Biochemist: The target is a HicA family addiction module toxin from a Bacteroidales bacterium.

Target sequence: MKFKIKINEDTSFSDIRLELENLRAAPVTEIPLNHLRKIIEFLGASEVPASGSSVRFRHHILDDHPYYHGYFQIHKIHKGGDKDQIKKNDYSRILHPTLITIIELLEK

Starting nanobody sequence: EVKLVESGGGLVQPGGSLRLSCAASGSTVSLTEMGWYRQTPGKQRDLVADIGDDGSTNYGDSVKGRFTISRDNTKNTVYLQMNSLKPEDTAVYYCYGFSEDYEHYWGQGTQVTVSS

Predicted starting complex, target first:
């Protein structure tokens, strides 16, 4: 299954919310990490180095958040090169709610 | 509930050394990652170093070569050896833990002051 969204300067938060829901509803067990990176970077987060299988991001809108203190992360499934994946269940349970929180904070 | 308790902070002269410790306590805690962040007033928390349960390490650029992170997996304890300290290292140092259930844990912080 191919994961495609065209992200550009005309992309809205409604477009992102729709894609986040499409990913949650997709009949897959894994989501390409690079696809999620495009969405996360569009929302204004930067990837920062992390140890092990962790993929860590920083977003300034989370700096005063008492749980995140500016950072969120998830584990990847290492496939090598540009083929690393995120478990769909981890996306749905962890990353999806985090990205929705960021959008809500940005829309205020 | 997991609790992180830091120790080892204090006042030191430039060029000196300090060793920070952080012990995780709580019932059945499994931390896939532990580490250290630091913060000065009015600024964001910055990553200092982290270490995975597989022994992999990661350091912030400003501390590479001067700081060494290590971990005792049997005790859920992380250590930060801080050598060649500079005034710019002055900050509150927070212990950080990340569980296999994706929970974030932060310690209360320990002050490190590097002053001549």
């Amino acid at each position: 299954m191919k994961f495609k969204i065209k992200i550009n300067e005309d992309t809205s938060f409604s477009d992102i919310r729709l894609e986040l829901e499409n990913l949650r509803a997709a009949p897959v067990t894994e989501i390409p990490l690079n696809h999620l990176r495009k969405i996360i970077e569009f929302l204004g987060a930067s990837e920062v180095p992390a140890s092990g299988s962790s993929v860590r991001f920083r977003h300034h809108i989370l700096d005063d958040h008492p749980y995140y203190h500016g950072y969120f992360q998830i584990h990847k499934i290492h496939k090598g090169g540009d083929k690393d994946q995120i478990k769909k269940n981890d996306y749905s349970r962890i990353l999806h709610p985090t990205l929705i929180t960021i959008i809500e904070l940005l829309e205020k | 509930e997991v609790k992180l308790v830091e120790s080892g902070g204090g006042l030191v002269q430039p060029g000196g050394s300090l060793r920070l410790s952080c012990a995780a306590s709580g019932s059945t805690v499994s931390l896939t990652e532990m580490g250290w962040y630091r913060q000065t007033p009015g600024k964001q928390r910055d990553l200092v170093a982290d270490i995975g349960d597989d022994g992999s390490t990661n350091y912030g650029d400003s501390v590479k070569g001067r700081f060494t992170i290590s971990r005792d997996n049997t005790k859920n304890t992380v250590y930060l050896q801080m050598n060649s300290l500079k005034p710019e290292d002055t900050a509150v140092y927070y212990c950080y833990g990340f569980s296999e259930d994706y929970e974030h844990y932060w310690g209360q912080g320990t002050q490190v002051t590097v002053s001549s």

Structural biologist: Every structure and outcome here is a computed prediction, with no measurement behind it.

Biochemist: What does N to I at position 58 of the binder do?

Structural biologist: Predicted binding is about the same, so the starting design remains the reference. This CDR2 asparagine hydrogen-bonds to the backbone of target P49 and rests against P49, A50 and S51. Isoleucine keeps only the packing on P49 and A50, but new contacts between binder E33 and target S51 may compensate.

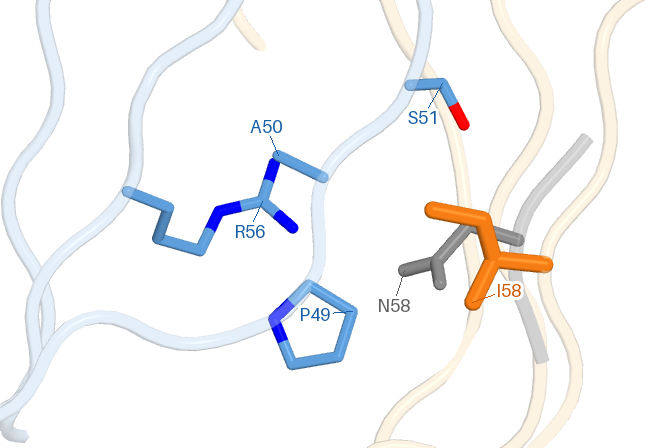
N to I at position 58, with the old side chain gray, the new one orange, and target P49, A50, S51 and R56 blue. Dashes in these pictures mark polar contacts in a single prediction; the discussion ignores those that don't recur across predictions.

Biochemist: And F to L at position 98, in CDR3?

Structural biologist: That change is predicted to weaken binding. Phenylalanine lies against target Q73 and H75, whereas leucine reaches only Q73, and binder E33 loses its hydrogen bond to Q73. The broad ring probably helps span the two residues.

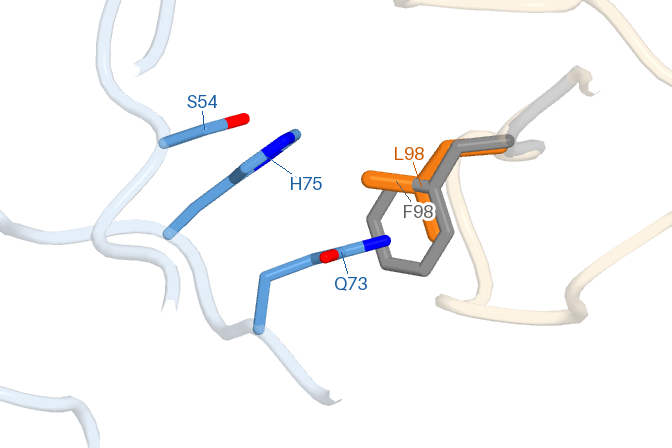
F to L at position 98, beside target S54, Q73 and H75.

Biochemist: How does S to N at position 56 fare?

Structural biologist: It underperforms in silico. The CDR2 serine hydrogen-bonds to the backbone of target G52. With asparagine, that gives way to a bond from its own backbone to target S51, and the bonds of nearby binder residues rearrange. The larger side chain may fit poorly against this target loop.

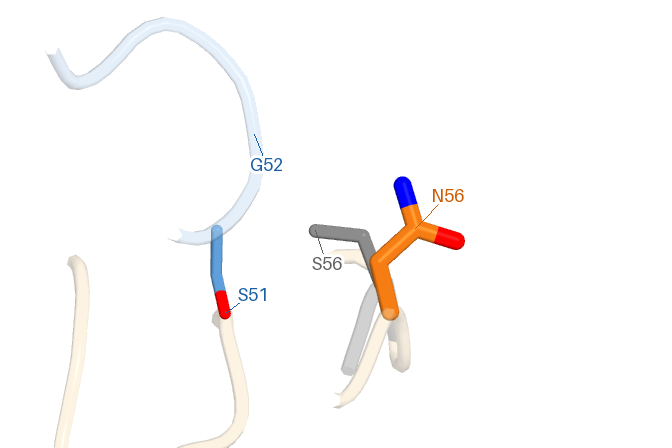
S to N at position 56, with target S51 and G52.

Biochemist: What about D to Y at position 101?

Structural biologist: It is predicted to strengthen binding, and this variant becomes the reference. Direct contacts don't explain why: the CDR3 aspartate only grazes target R93, and the tyrosine only grazes target I94.

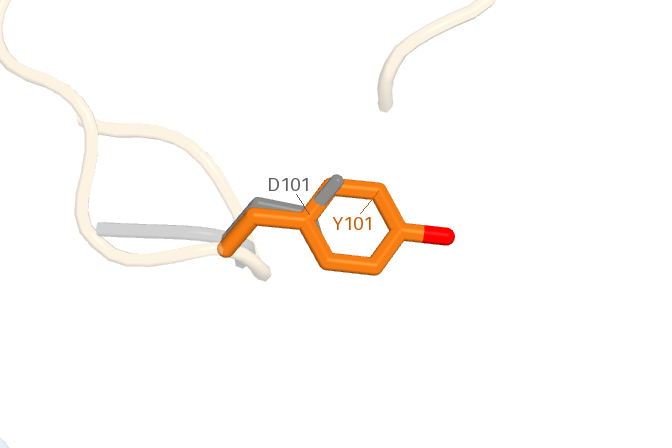
D to Y at position 101, with no target residue near enough to draw.

Biochemist: What happens with D to V at position 50, in CDR2?

Structural biologist: Valine is predicted to destabilize the complex severely. The aspartate hydrogen-bonds to the side chain and backbone of target S51 and forms a salt bridge with target R56. Valine merely leans on target A50, so the likely cost is a nonpolar group in a polar network.

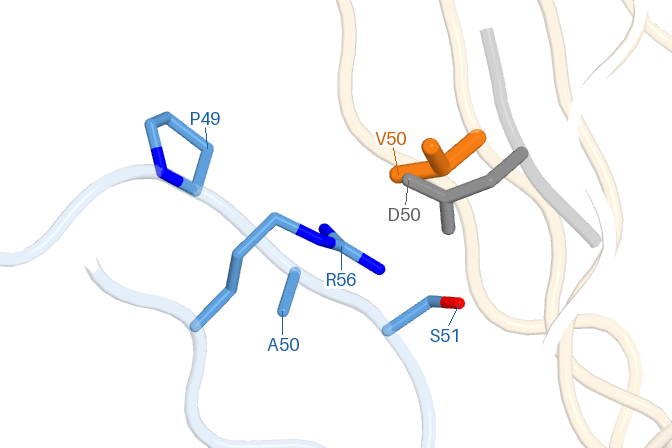
D to V at position 50, among target P49, A50, S51 and R56.

Biochemist: And D to T at position 50?

Structural biologist: That is computed to be roughly neutral, and the reference keeps its aspartate. Threonine is shaped like valine, but its hydroxyl preserves hydrogen bonding to target S51. The salt bridge to target R56 is gone, which suggests that bonding to S51 matters more here than charge.

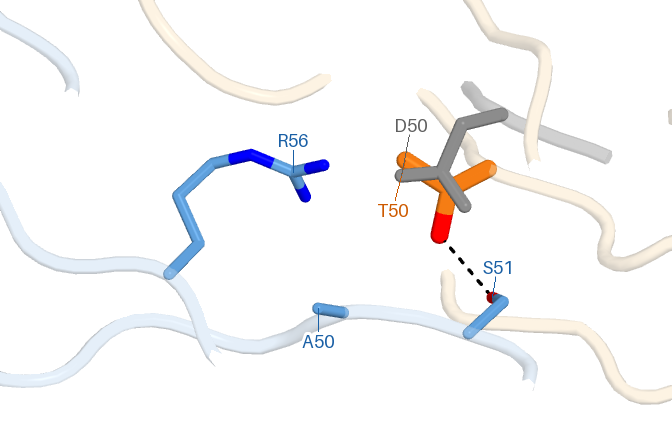
D to T at position 50, near target A50, S51 and R56.

Biochemist: How about F to R at position 98?

Structural biologist: The change is computed to be unfavorable. Arginine still lies against target Q73 but gives up H75, as does binder T32. New hydrogen bonds from binder Y101 and Y102 apparently fail to make up the difference.

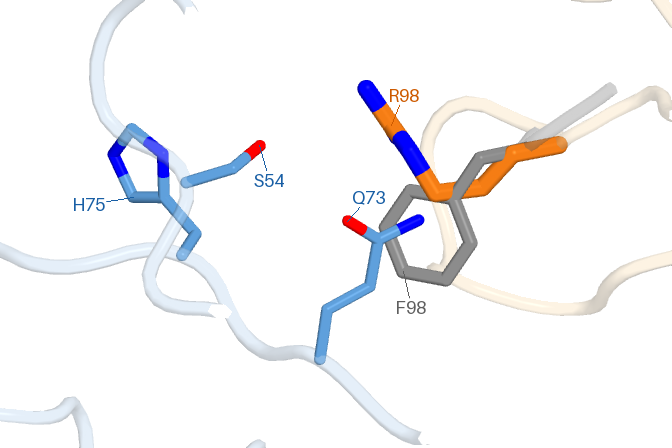
F to R at position 98, with target S54, Q73 and H75.

Biochemist: In CDR1, what does E to F at position 33 do?

Structural biologist: It is predicted to weaken binding greatly. Glutamate hydrogen-bonds to target S54 and Q73 and pairs with the positive charge of R56. Phenylalanine settles against target A50, S51 and S54, but that packing seems a poor substitute for the carboxylate's polar bonds.

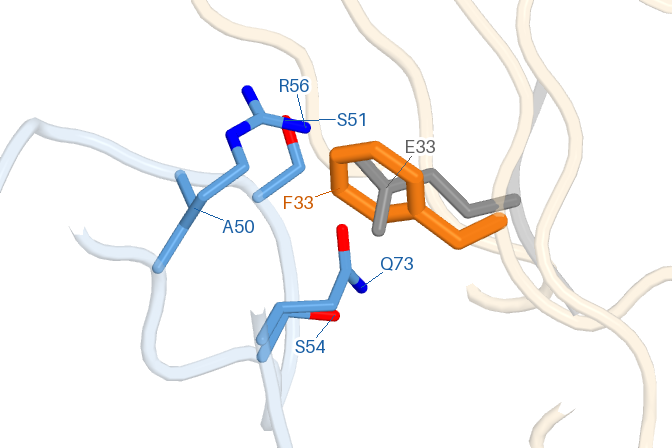
E to F at position 33, amid target A50, S51, S54, R56 and Q73.

Biochemist: What comes of S to V at position 56?

Structural biologist: This variant underperforms the reference in silico. Valine loses the hydrogen bond to the backbone of target G52 and only brushes S51 and G52. Its branched shape may be awkward beside that loop.

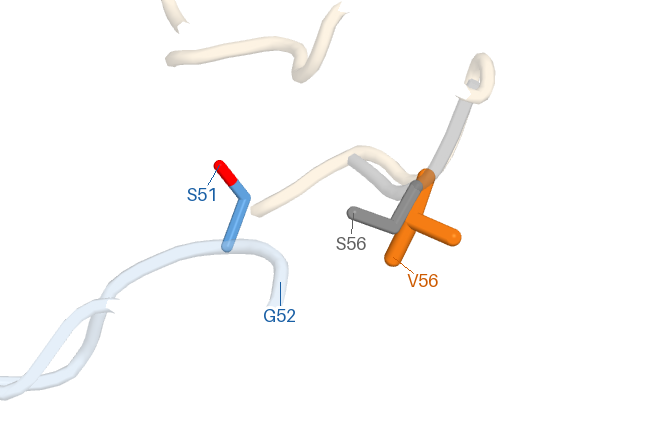
S to V at position 56, next to target S51 and G52.

Biochemist: And Y to S at position 101?

Structural biologist: The two are about level in silico, so tyrosine stays. Serine skims target R93 and I94, much as tyrosine skims I94. The earlier gain may therefore owe more to removing aspartate than to adding an aromatic ring.

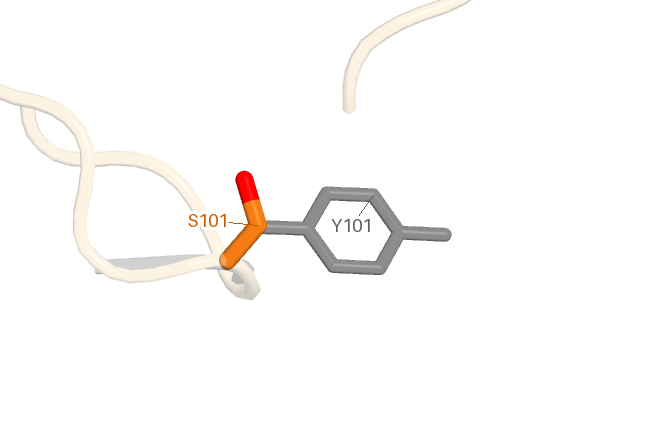
Y to S at position 101, with no target residue within drawing range.

Biochemist: What is the effect of D to A at position 50?

Structural biologist: It is computed to be highly unfavorable. Alanine bonds to target S51 through its backbone, but a methyl group can replace neither aspartate's side-chain hydrogen bonds nor its salt bridge. Binder N58 also loses its hold on target P49, A50 and S51, so the disruption seems to spread along CDR2.

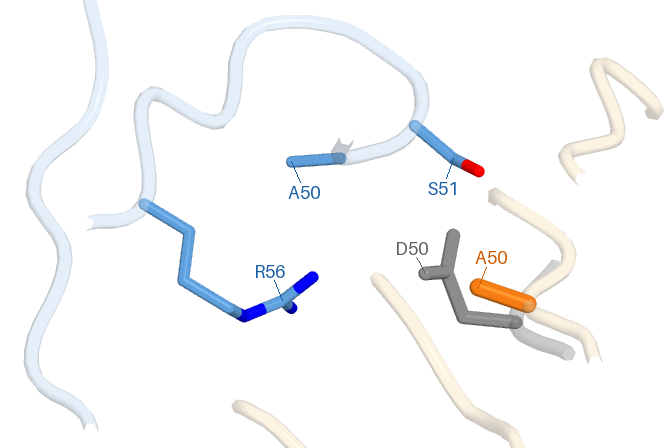
D to A at position 50, alongside target A50, S51 and R56.

Biochemist: How does F to V at position 98 compare with the reference?

Structural biologist: It underperforms in silico by a wide margin. Valine touches target Q73 but no longer H75, probably because it is too short. The hydrogen bonds from binder E33 to target Q73 and from binder Y37 to target R56 also disappear.

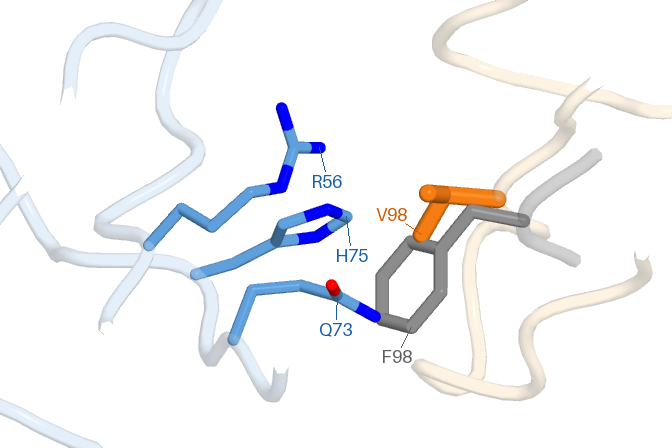
F to V at position 98, near target R56, Q73 and H75.

Biochemist: And F to H at position 98?

Structural biologist: Histidine is predicted to destabilize the complex. It too holds target Q73 and loses H75, while binder H104 comes away from Q73. A smaller, more polar ring apparently cannot stand in for phenylalanine.

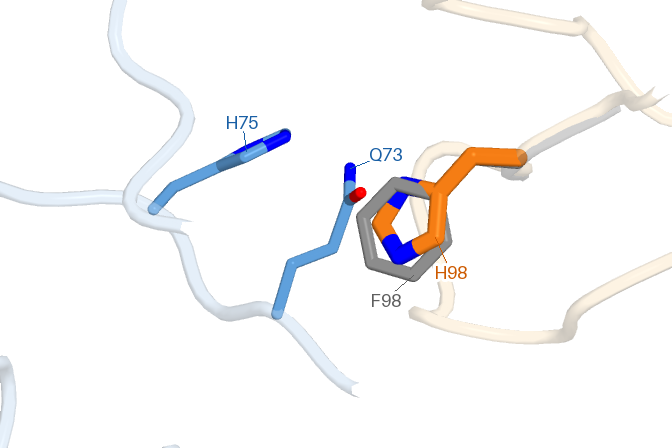
F to H at position 98, beside target Q73 and H75.

Biochemist: Further along CDR3, what about H to Q at position 104?

Structural biologist: It is predicted to stabilize the complex, and joins Y101 in the new reference. Histidine lies against target Y67, F72 and Q73, with a bond from its backbone to Y67. Glutamine retains the Y67 contacts and adds a hydrogen bond to the backbone of target Y71, while binder Y96 gains packing on Q73. A flexible amide plausibly suits the exposed backbone of this strand.

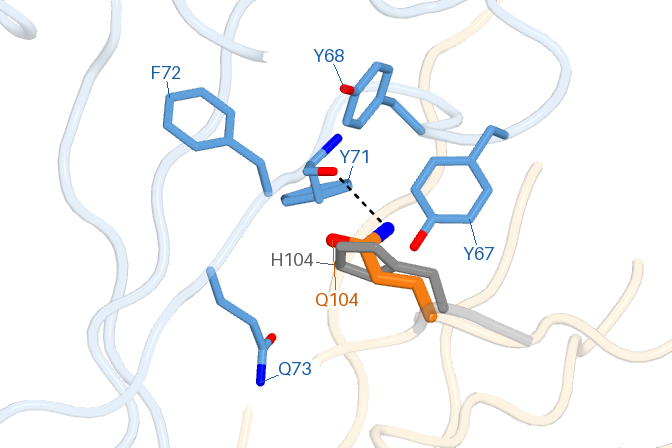
H to Q at position 104, with target Y67, Y68, Y71, F72 and Q73.

Biochemist: What does D to Y at position 50 give?

Structural biologist: It is predicted to weaken binding sharply. Tyrosine rests on target S51 and R56 and hydrogen-bonds to R56 and Q73, but forfeits the salt bridge and the bonds to S51. Binder S56 and N58 lose their bonds to the same target loop, suggesting that the bulky ring disturbs the fit of CDR2.

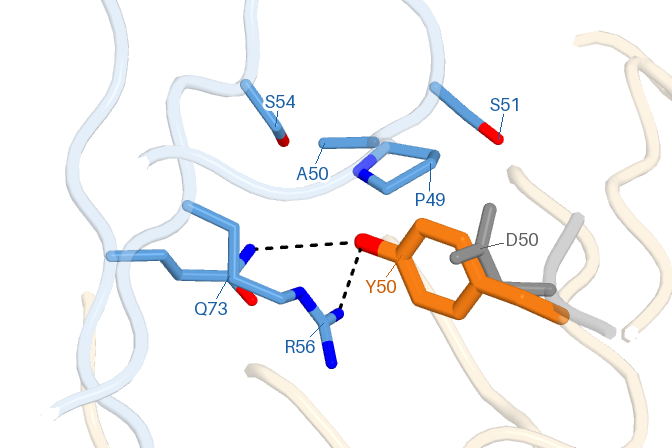
D to Y at position 50, among target P49, A50, S51, S54, R56 and Q73.

Biochemist: And Y to S at position 102?

Structural biologist: This variant outperforms the reference in silico and takes its place. The CDR3 tyrosine contacts target I74, H75, D90 and I94 and hydrogen-bonds to D90. Serine still meets I74 and I94, and bonds to the backbone of H75 instead. Binder F98 now reaches I74, and the backbone of binder S99 bonds to H75, so shedding the ring may let CDR3 sit more snugly on the strand.

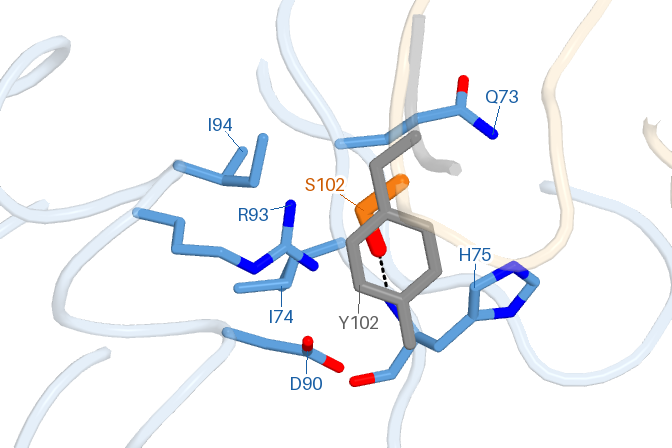
Y to S at position 102, amid target Q73, I74, H75, D90, R93 and I94.

Biochemist: How does D to N at position 50 turn out?

Structural biologist: Asparagine is computed to be unfavorable. It hydrogen-bonds to target S51 and the backbone of P49, but lacks the salt bridge to R56, and binder T32, Y37 and N58 lose hydrogen bonds. Since uncharged threonine is tolerated, charge alone is unlikely to explain this, and the contacts don't cleanly separate the two cases.

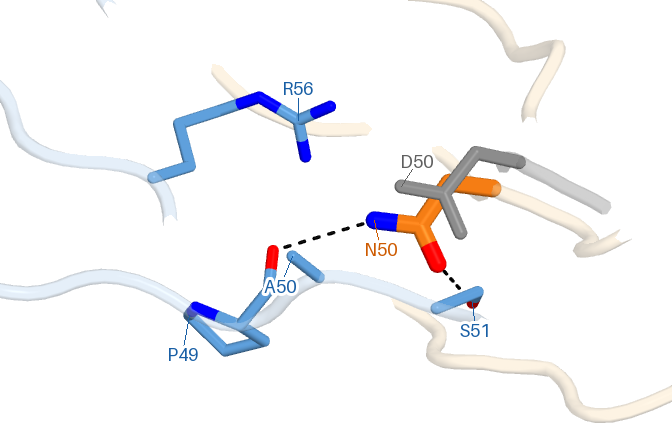
D to N at position 50, with target P49, A50, S51 and R56.

Biochemist: What about S to Q at position 102?

Structural biologist: Predicted binding hardly moves, and serine is retained. Glutamine keeps the bond to the backbone of target H75 and adds one to D90. However, binder F98 loses target I74 and binder S99 loses its bond to H75, so gains and losses may cancel.

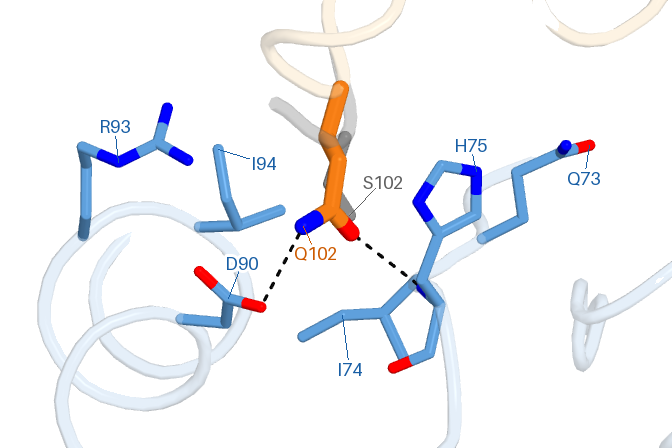
S to Q at position 102, near target Q73, I74, H75, D90, R93 and I94.

Biochemist: And S to A at position 56?

Structural biologist: It is computed to make little difference, so the reference stands. Alanine gives up the hydrogen bond to target G52 and makes only glancing contact with S51. That bond seems dispensable, which points to size as the trouble with asparagine and valine.

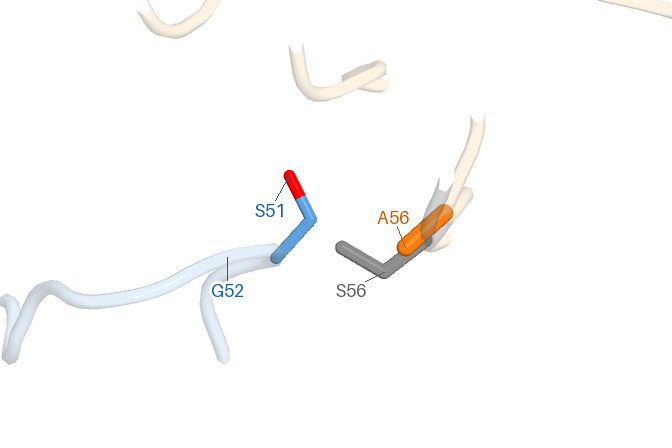
S to A at position 56, beside target S51 and G52.

Biochemist: Which design is best overall?

Structural biologist: The one combining D to Y at position 101, Y to S at position 102 and H to Q at position 104. Together, these CDR3 changes are predicted to strengthen binding greatly over the start, and the interface is modelled with confidence.

Final sequence: EVKLVESGGGLVQPGGSLRLSCAASGSTVSLTEMGWYRQTPGKQRDLVADIGDDGSTNYGDSVKGRFTISRDNTKNTVYLQMNSLKPEDTAVYYCYGFSEYSEQYWGQGTQVTVSS

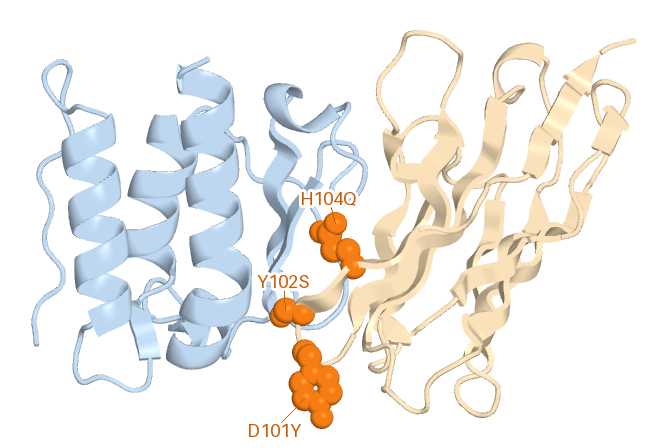
The whole final complex, with the target pale blue, the binder pale orange and the side chains that differ from the start as orange spheres.

Biochemist: So what does this target want from a binder?

Structural biologist: The predictions favor polar partners around target S51, S54 and R56. That means glutamate at binder position 33 and, at position 50, a compact side chain that hydrogen-bonds to S51: aspartate or threonine, with asparagine falling short. Nearby, they favor a small residue at binder position 56, while position 58 tolerates isoleucine.

Along the target strand from Y71 to H75, they favor phenylalanine at position 98 to span Q73 and H75, and side chains that bond to the strand's backbone: serine or glutamine at 102, and glutamine at 104. Position 101 accepts tyrosine or serine in preference to aspartate. Binder framework residues Y37, Q44, R45 and W106 also contact the target, though no variant tests them.

The changes to avoid, by these predictions, are phenylalanine at 33, nonpolar or bulky residues at 50, larger side chains at 56, and replacements at 98 that let go of target H75.